# Fitting a minibinder to a zinc/iron-chelating domain protein

How do you cover a greasy strip of helix when it is bordered by charges? On this target, a zinc/iron-chelating domain-containing protein from Verrucomicrobiota, alanine, leucine and methionine lie among acidic and basic side chains and a histidine. A binder has to bury the nonpolar surface while finding partners for the polar groups it covers.

Target sequence: MLPLPPIFRARFHSTRASTASVPPPRVKATLPDALCLHCGLCCDGTLFRDVELVPADDASKLRALGLPIPAARVESRPLRFLQPCTALCADLRCRVYSDRPVRCREFECALFKAVAAGKVESTAALKVIRQTRQQAEKVRRLLHELGDSGERVSLARRFKRLKRKFDVGELPDGLDAETAYDRFAELCLAVHELDMRLRTKFHPDPSDG

The starting design is a minibinder of 75 residues that meets the target mainly through its first and third helices.

Starting sequence: MDEDLELMADAVKYMRRKAEKTGSPEAKEAYEYAEGLVATYPSRENKFEAYEEFLEVLEWFIEYHKELEEEGERR

Predicted complex (target, then binder):
């Protein structure tokens, strides 16, 4: 039997990271845009489900460039295309960079803003990116092991789809029920951990506007 | 329904079933602690902190059973 940690009461005194204190001013050593060449999380279906077009976007041109934009609106809703974005290349560059939708041009994640403001050093930001990408890959592996075929939709949508199957007792072929539920619990933990990182490190604070 | 609460409640169902199967007092204590976090979650002033506490318990619980299964395989 492995040594077990003390009863969970020992964690009652854990201090959560509360409000971030402003670090000392740091030299802007790198361009924040260079971080995105190592990231891809806002384009690969990890951070977002889709990209919504605004009236200023040239939907016909973007469609001709290969973005899967529907030909017509559904019930006056804005046009959108799902992520993972088909323009995201294996080297994390955007194939249609000069023609990006307005929302893509204007979006700055919390990590990007923190580096641009000198609150986070570029090397620390790259570590956060790497760790978050590793967590997202863990979620993808677990989804695949549980029989999700990996359609071109966001991680959140893939997880919800799989969860609905488990809720009604539709388990993946080739796994006994105990193994399937154990693996699903691992997936749930990985999804929760990824979501926590995305909320705290990447999603904009609602109060920032 | 709060998505975080829904996911936590589902995880507690798993934890209960697993703890009952293994019969471990430590697993039972962890599942009961997690169950308490879910029950009090709607009234918590700091829901983010409650969610973090839950993730720590779930992580311990999953790792505990992985270690148990690895020991059984080596024996």
């Amino acid at each position: 039997m492995l040594p077990l940690p003390p009863i969970f009461r020992a964690r009652f005194h854990s201090t959560r990271a509360s409000t971030a204190s402003v670090p000392p001013p740091r030299v802007k050593a790198t361009l924040p845009d260079a971080l995105c060449l190592h990231c891809g999380l806002c384009c690969d279906g990890t951070l977002f489900r889709d990209v919504e077009l605004v009236p200023a976007d040239d939907a016909s041109k973007l469609r001709a460039l290969g973005l899967p934009i529907p030909a017509a609106r559904v019930e006056s809703r804005p046009l959108r295309f799902l992520q993972p974005c088909t323009a995201l290349c294996a080297d994390l560059r955007c194939r249609v960079y000069s023609d990006r939708p307005v929302r893509c041009r204007e979006f700055e994640c919390a990590l990007f803003k923190a580096v641009a403001a000198g609150k986070v050093e570029s090397t620390a930001a790259l570590k956060v990116i790497r760790q978050t990408r590793q967590q997202a890959e863990k979620v993808r592996r677990l989804l695949h092991e549980l029989g999700d075929s990996g359609e071109r939709v966001s991680l959140a949508r893939r997880f919800k789809r799989l969860k609905r199957k488990f809720d009604v007792g539709e388990l993946p072929d080739g796994l006994d029920a105990e193994t399937a539920y154990d693996r699903f619990a691992e997936l749930c933990l990985a999804v929760h951990e990824l979501d926590m990182r995305l909320r705290t490190k990447f999603h904009p604070d609602p109060s920032d506007g | 329904m709060d998505e975080d609460l829904e996911l936590m409640a589902d995880a507690v169902k798993y934890m209960r079933r697993k703890a009952e199967k293994t019969g471990s007092p430590e697993a039972k204590e962890a599942y009961e602690y997690a169950e308490g976090l879910v029950a009090t979650y709607p009234s918590r002033e700091n829901k983010f902190e409650a969610y973090e506490e839950f993730l720590e318990v779930l992580e311990w619980f999953i790792e505990y059973h992985k270690e148990l299964e690895e020991e059984g395989e080596r024996r």

All structures here are computed, and the effect of each substitution is inferred from those predictions, not measured. Each variant is compared with its parent, the best design up to that point.

## Tyr51 to Glu and Glu67 to Lys

Both positions are on the binder's third helix. Tyr51 hydrogen-bonds to the target's His192 and lies against it and Met196, while Glu67 touches target Leu2. The pair is predicted to impair binding, and no reliable pose emerges. Trading an aromatic ring for a carboxylate could be costly, but the two effects cannot be separated.

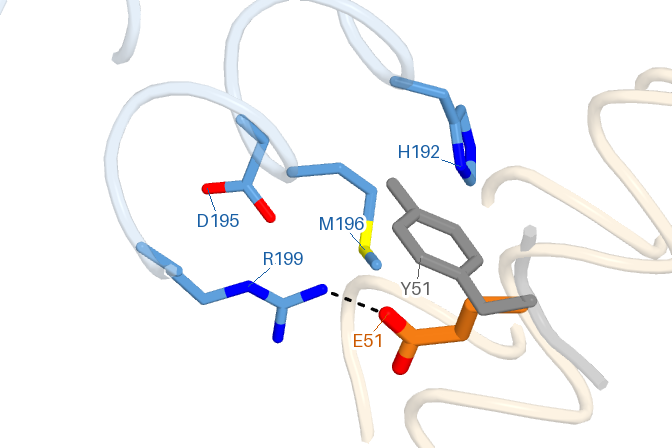
Tyr51 to Glu near target His192, Asp195, Met196 and Arg199, with the old side chain gray, the new one orange and target residues blue. Only one of the repeated predictions is pictured each time, with dashes for its possible hydrogen bonds; the text follows the consensus of the predictions, so the two can differ.

## Glu3 to Pro and Glu67 to Asp

Binder Glu3, early in the first helix, forms a salt bridge with target Lys160, and Glu67 rests on target Leu2. Predicted binding is about unchanged, so the parent stays. Neither new residue holds a steady contact, and binder Tyr33 leaves target Phe12. These peripheral interactions appear dispensable.

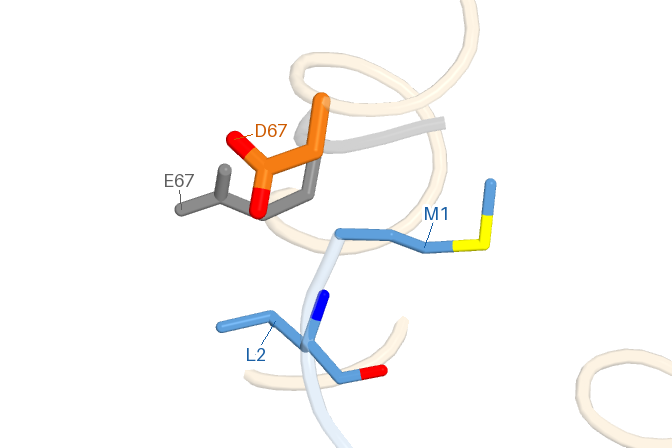
Glu67 to Asp, with target Met1 and Leu2.

## Tyr14 to Trp

On the binder's first helix, Tyr14 sits against target Asp182 and Ala185 and hydrogen-bonds to Asp182. Tryptophan is predicted to impair binding, leaving the placement uncertain. The indole is bulkier and carries its hydrogen-bond donor elsewhere, so it may fit less comfortably.

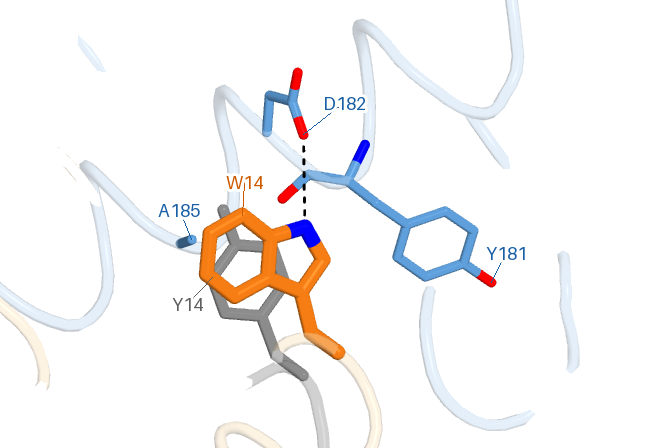
Tyr14 to Trp, with target Tyr181, Asp182 and Ala185.

## Leu58 to Thr

Leu58, in the middle of the binder's third helix, meets target Leu189. With threonine, the prediction is for impaired binding and no dependable pose. A shorter, partly polar side chain probably covers the target's leucine poorly, and threonine is also less suited to a helix.

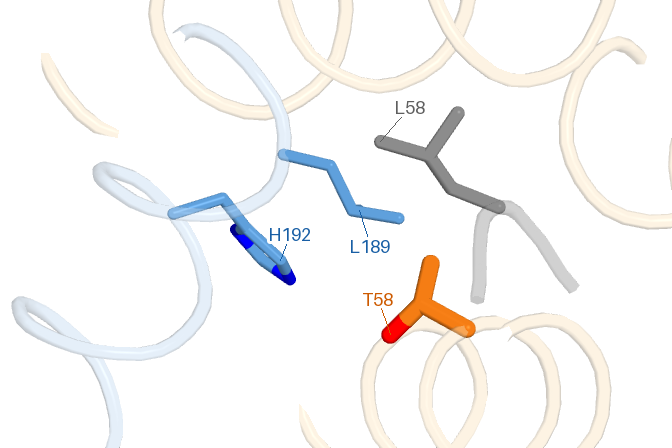
Leu58 to Thr, with target Leu189 and His192.

## Tyr14 to Arg

Here arginine replaces the binder ring that contacts target Asp182 and Ala185. This is predicted to impair binding, and the complex is not modelled with confidence. Arginine could in principle pair with the aspartate, but its flexible chain may be a poor stand-in for a flat ring over Ala185.

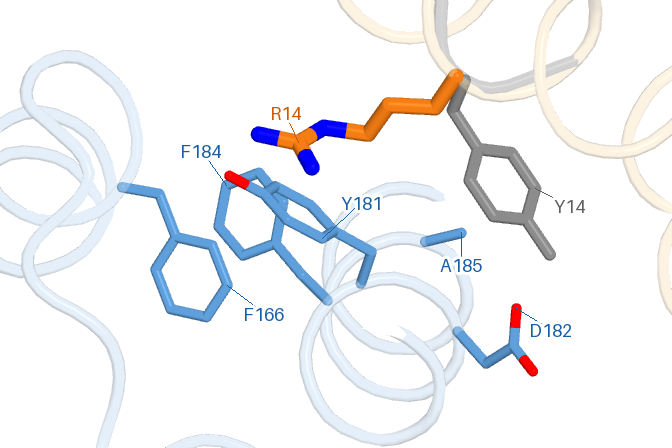
Tyr14 to Arg, overlaid on the parent's pose, with target Phe166, Tyr181, Asp182, Phe184 and Ala185.

## Asp10 to Asn

Asp10, on the binder's first helix, has mixed surroundings: a salt bridge with target Lys163 and a like charge nearby in target Asp167. The neutral amide is predicted to impair binding, with no trustworthy pose. It removes the repulsion but also the salt bridge, perhaps without offering anything in return.

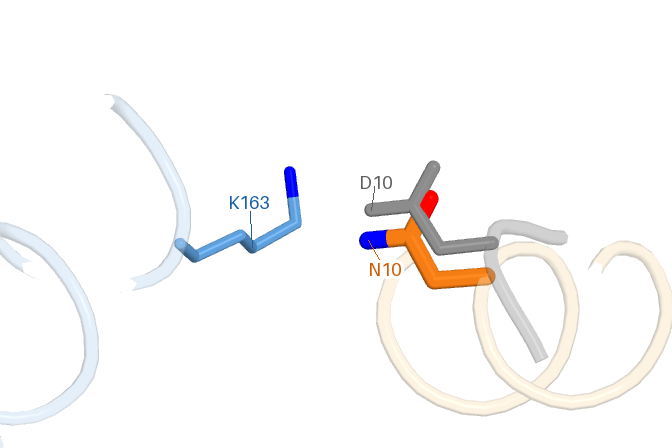
Asp10 to Asn, with target Lys163.

## Ala11 to Asp

Ala11, next along the binder's first helix, has no steady contact with the target. Aspartate is predicted to improve binding greatly, and this variant becomes the parent.

Asp11 forms a hydrogen bond with target His192. The pose shifts, and binder Tyr33 loses its contact with target Phe12. A methyl group offers a histidine no polar partner, whereas a carboxylate can accept a hydrogen bond from the ring. That new anchor is the likely source of the gain, though the shift may contribute.

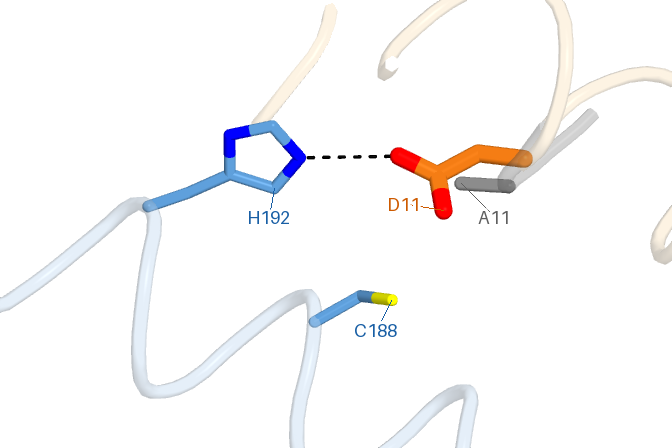
Ala11 to Asp, with target Cys188 and His192.

## Tyr14 to Phe and Glu59 to Ala

In the new parent, binder Tyr14 lies across target Tyr181, Asp182 and Ala185, still hydrogen-bonded to Asp182. Glu59, on the third helix, touches target Leu189 and pairs with target Arg11, but sits near the like charge of target Glu193.

Together the substitutions are predicted to impair binding severely, and no convincing pose remains. Phenylalanine lacks the hydroxyl for the hydrogen bond, and alanine gives up both reach and a salt bridge. Either loss could be responsible.

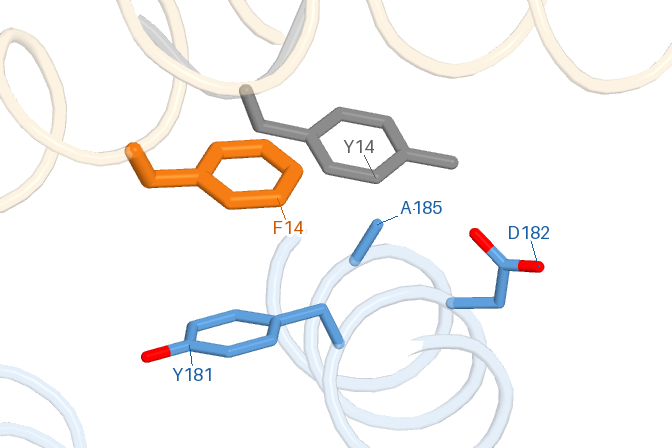
Tyr14 to Phe, with target Tyr181, Asp182 and Ala185.

## Asp10 to Val

Binder Asp10 still sits between the attraction of target Lys163 and the repulsion of target Asp167. Valine is predicted to improve binding and is carried forward alongside Asp11.

Val10 only grazes target Lys163, Asp167 and Phe184. Binder Leu7 trades target Lys163 for Cys188, Glu3 loses its salt bridge with target Lys160, and Asp4 moves away from target Asp195. Since asparagine fared badly, removing the charge is probably not the whole explanation. A small nonpolar group may let the helix settle better, although the two substitutions were made in different parents.

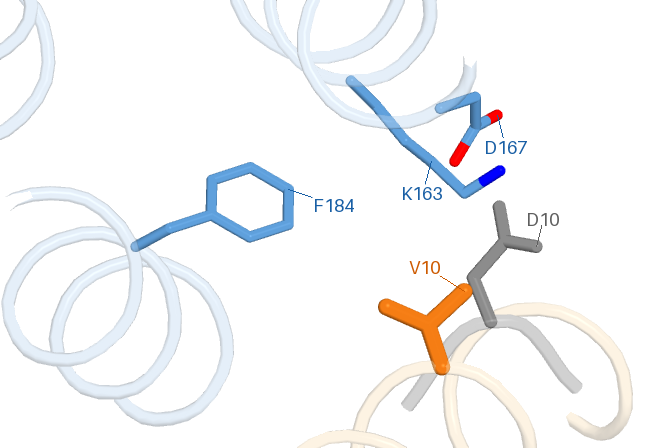
Asp10 to Val, with target Lys163, Asp167 and Phe184.

## Asp4 to Ala

Near the start of the binder's first helix, Asp4 now has no stable target partner. Alanine makes no real difference to predicted binding and is not kept. It brushes target His192, while binder Leu55 picks up target Met196, but these changes apparently add little.

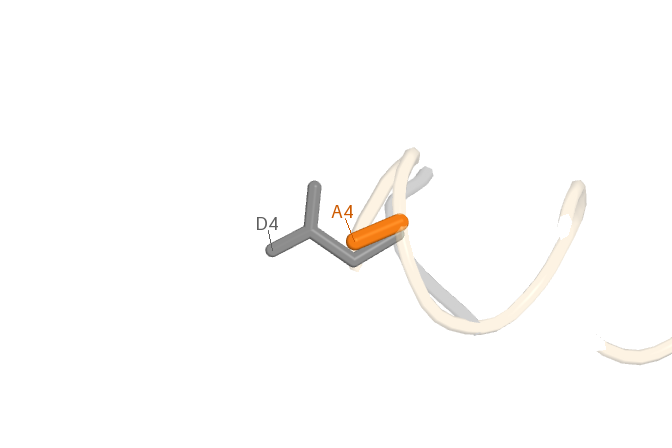
Asp4 to Ala, with the parent binder overlaid on the new pose and no target residue near enough to draw.

## Tyr51 to Trp

Binder Tyr51 still hydrogen-bonds to target His192 and nestles against it and Met196. A large impairment of binding is predicted for tryptophan, with no well-defined pose. An aromatic ring alone seems insufficient: the site probably suits tyrosine's size and the position of its hydroxyl.

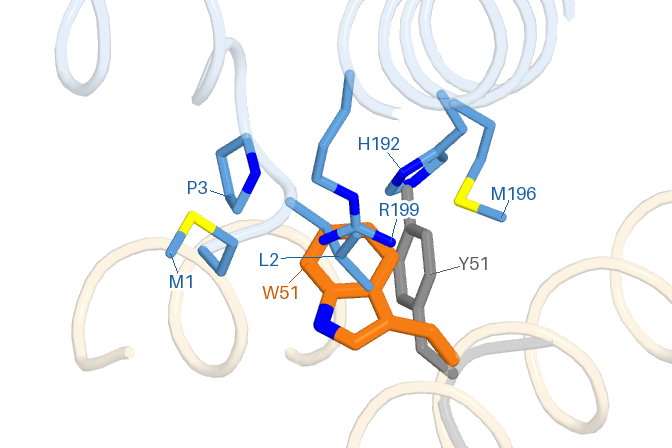
Tyr51 to Trp, overlaid on the parent's pose, with target residues including His192, Met196 and Arg199.

## Tyr14 to Trp and Tyr51 to Gln

This variant replaces two binder tyrosines, one hydrogen-bonded to target Asp182 and the other to target His192. It is predicted to impair binding sharply.

In a shifted pose, Trp14 keeps the hydrogen bond and the contacts with target Tyr181, Asp182 and Ala185. Gln51 touches target Met196 and hydrogen-bonds to Arg199, but abandons His192. Binder Leu55 gains target Met196, and Ile62 loses target Ala185. Leaving His192 is a plausible cost, but Trp14 alone was unfavorable in an earlier parent, so both may contribute.

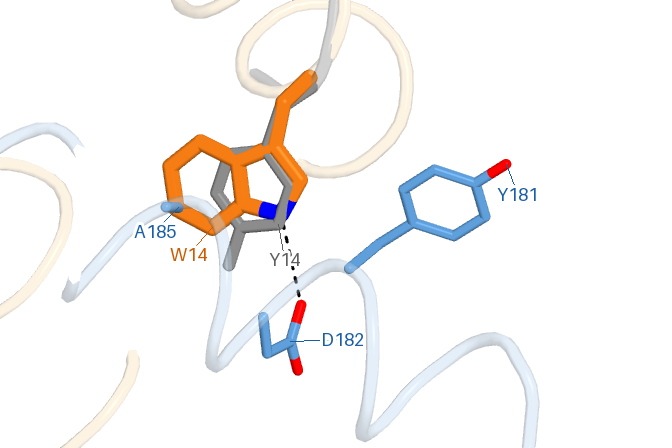
Tyr14 to Trp, with target Tyr181, Asp182 and Ala185.

## Phe48 to Gly

Phe48, early in the binder's third helix, leans on target Met196 and Thr200. Predicted binding holds about level with glycine, and the parent is retained.

Gly48 has no lasting contact, but binder Glu29, Glu53 and Leu55 now reach target Leu4, Phe12 and Met196, respectively. These contacts may compensate, or the ring may have contributed little despite its size.

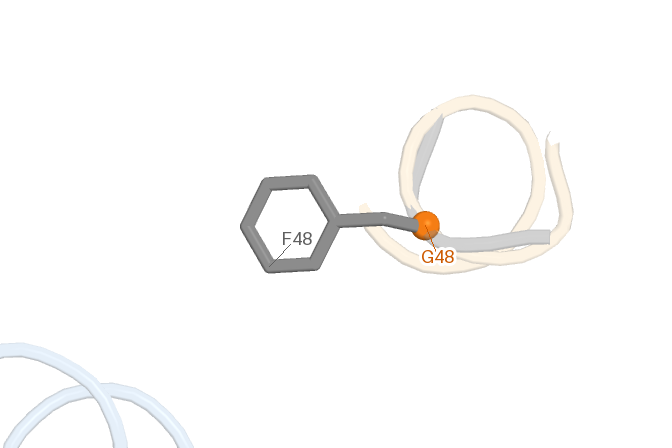
Phe48 to Gly, with the parent binder overlaid on the new pose and no target residue within drawing range.

## Tyr14 to Pro and Tyr51 to Trp

The binder again gives up Tyr14, on the target's Tyr181, Asp182 and Ala185, and Tyr51, on its His192 and Met196. Binding is predicted to be much weaker, and the placement is unreliable. Proline removes the ring and may distort the first helix, but Trp51 alone already carried a large penalty, so proline's share is unknown.

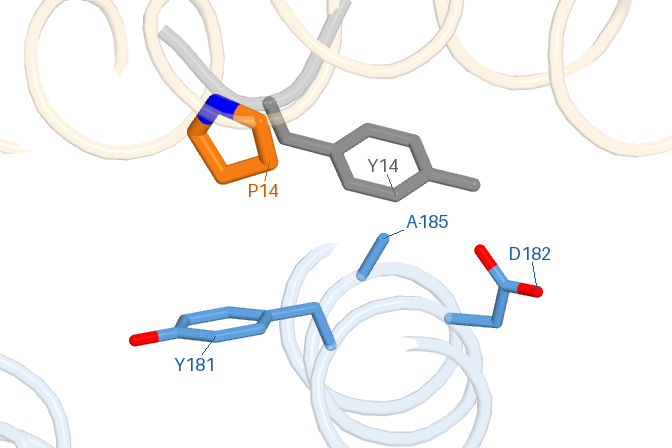
Tyr14 to Pro, overlaid on the parent's pose, with target Tyr181, Asp182 and Ala185.

## Asp2 to Glu

Asp2 lies in the loop at the binder's N terminus, with no consistent target contact. Glutamate is predicted to leave binding much as it was and is not adopted. It finds no partner either, while binder Asp4 drifts near the like charge of target Asp195. An extra methylene probably matters little here.

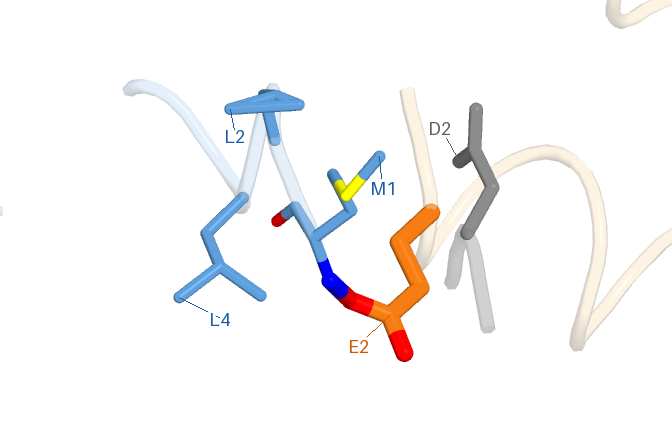
Asp2 to Glu, with target Met1, Leu2 and Leu4.

## Lys18 to Asp

One helical turn beyond Tyr14, binder Lys18 forms salt bridges with target Glu178 and Asp182. Reversing its charge is predicted to impair binding heavily, and no credible pose is found. The likely reason is electrostatic: two attractions disappear, and a carboxylate now faces an acidic patch.

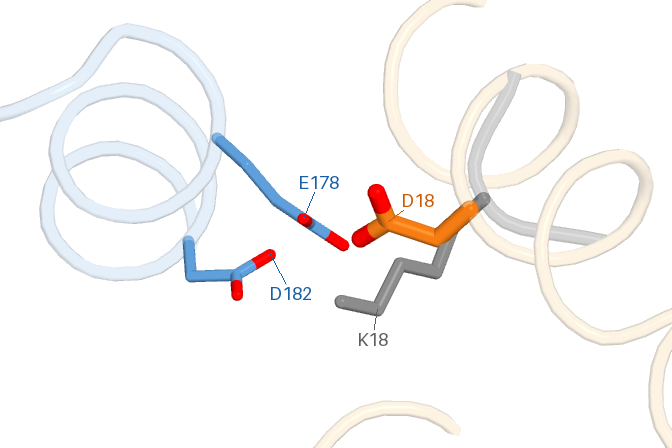
Lys18 to Asp, overlaid on the parent's pose, with target Glu178 and Asp182.

## Leu55 to Ile and Glu59 to Arg

These positions are a turn apart on the binder's third helix. Leu55 contacts target His192, while Glu59 lies against target Leu189, close to the like charge of Glu193. The pair is predicted to improve binding, and both substitutions are kept.

Ile55 reaches target Met196 as well as His192. Arg59 keeps the Leu189 contact and forms a salt bridge with Glu193, and binder Glu3 regains its bridge to target Lys160. Turning repulsion into attraction is an appealing explanation, but packing changes too, and neither substitution was tested alone.

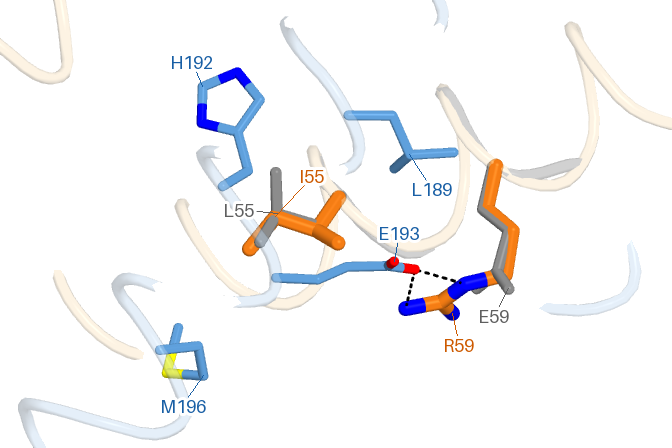
Leu55 to Ile and Glu59 to Arg, with the parent binder overlaid on the new pose, beside target Leu189, His192, Glu193 and Met196.

## The resulting design

The best design overall carries Asp10 to Val, Ala11 to Asp, Leu55 to Ile and Glu59 to Arg. It is predicted to bind far better than the starting design, and its interface is modelled with confidence.

Final sequence: MDEDLELMAVDVKYMRRKAEKTGSPEAKEAYEYAEGLVATYPSRENKFEAYEEFIEVLRWFIEYHKELEEEGERR

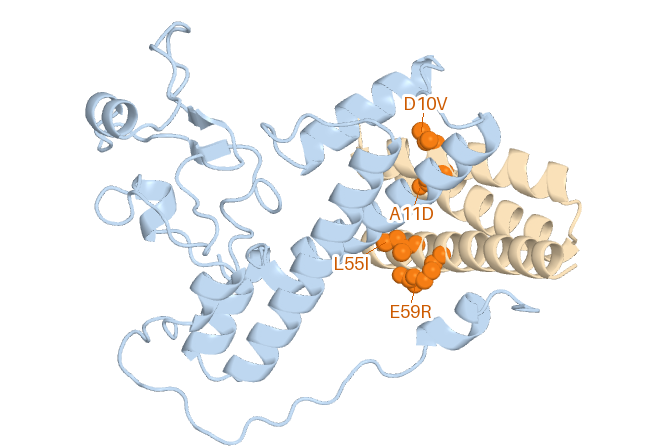
The whole final complex, with the target pale blue, the binder pale orange and the side chains that differ from the start as orange spheres.

## What this target wants from a binder

The predictions favor polar partners for target His192 from two binder helices: aspartate at position 11 and tyrosine at 51. At the acidic patch around target Glu178 and Asp182, they favor tyrosine at binder position 14, supplying a ring and a hydrogen bond, and a positive lysine at 18.

Between these anchors, the models prefer leucine at binder position 58 against target Leu189. Isoleucine at 55 and arginine at 59 are favored as a pair, covering target Met196 and complementing Glu193. At binder position 10, small nonpolar valine is preferred to aspartate.

The predictions argue against replacing Tyr14 or Tyr51, even with tryptophan, and against an acid at 18, threonine at 58 or asparagine at 10. Binder positions 2, 3, 4, 48 and 67 tolerate the substitutions tried, so the modelled interface appears to depend mostly on matching shape and charge along the target helix from Glu178 to Met196.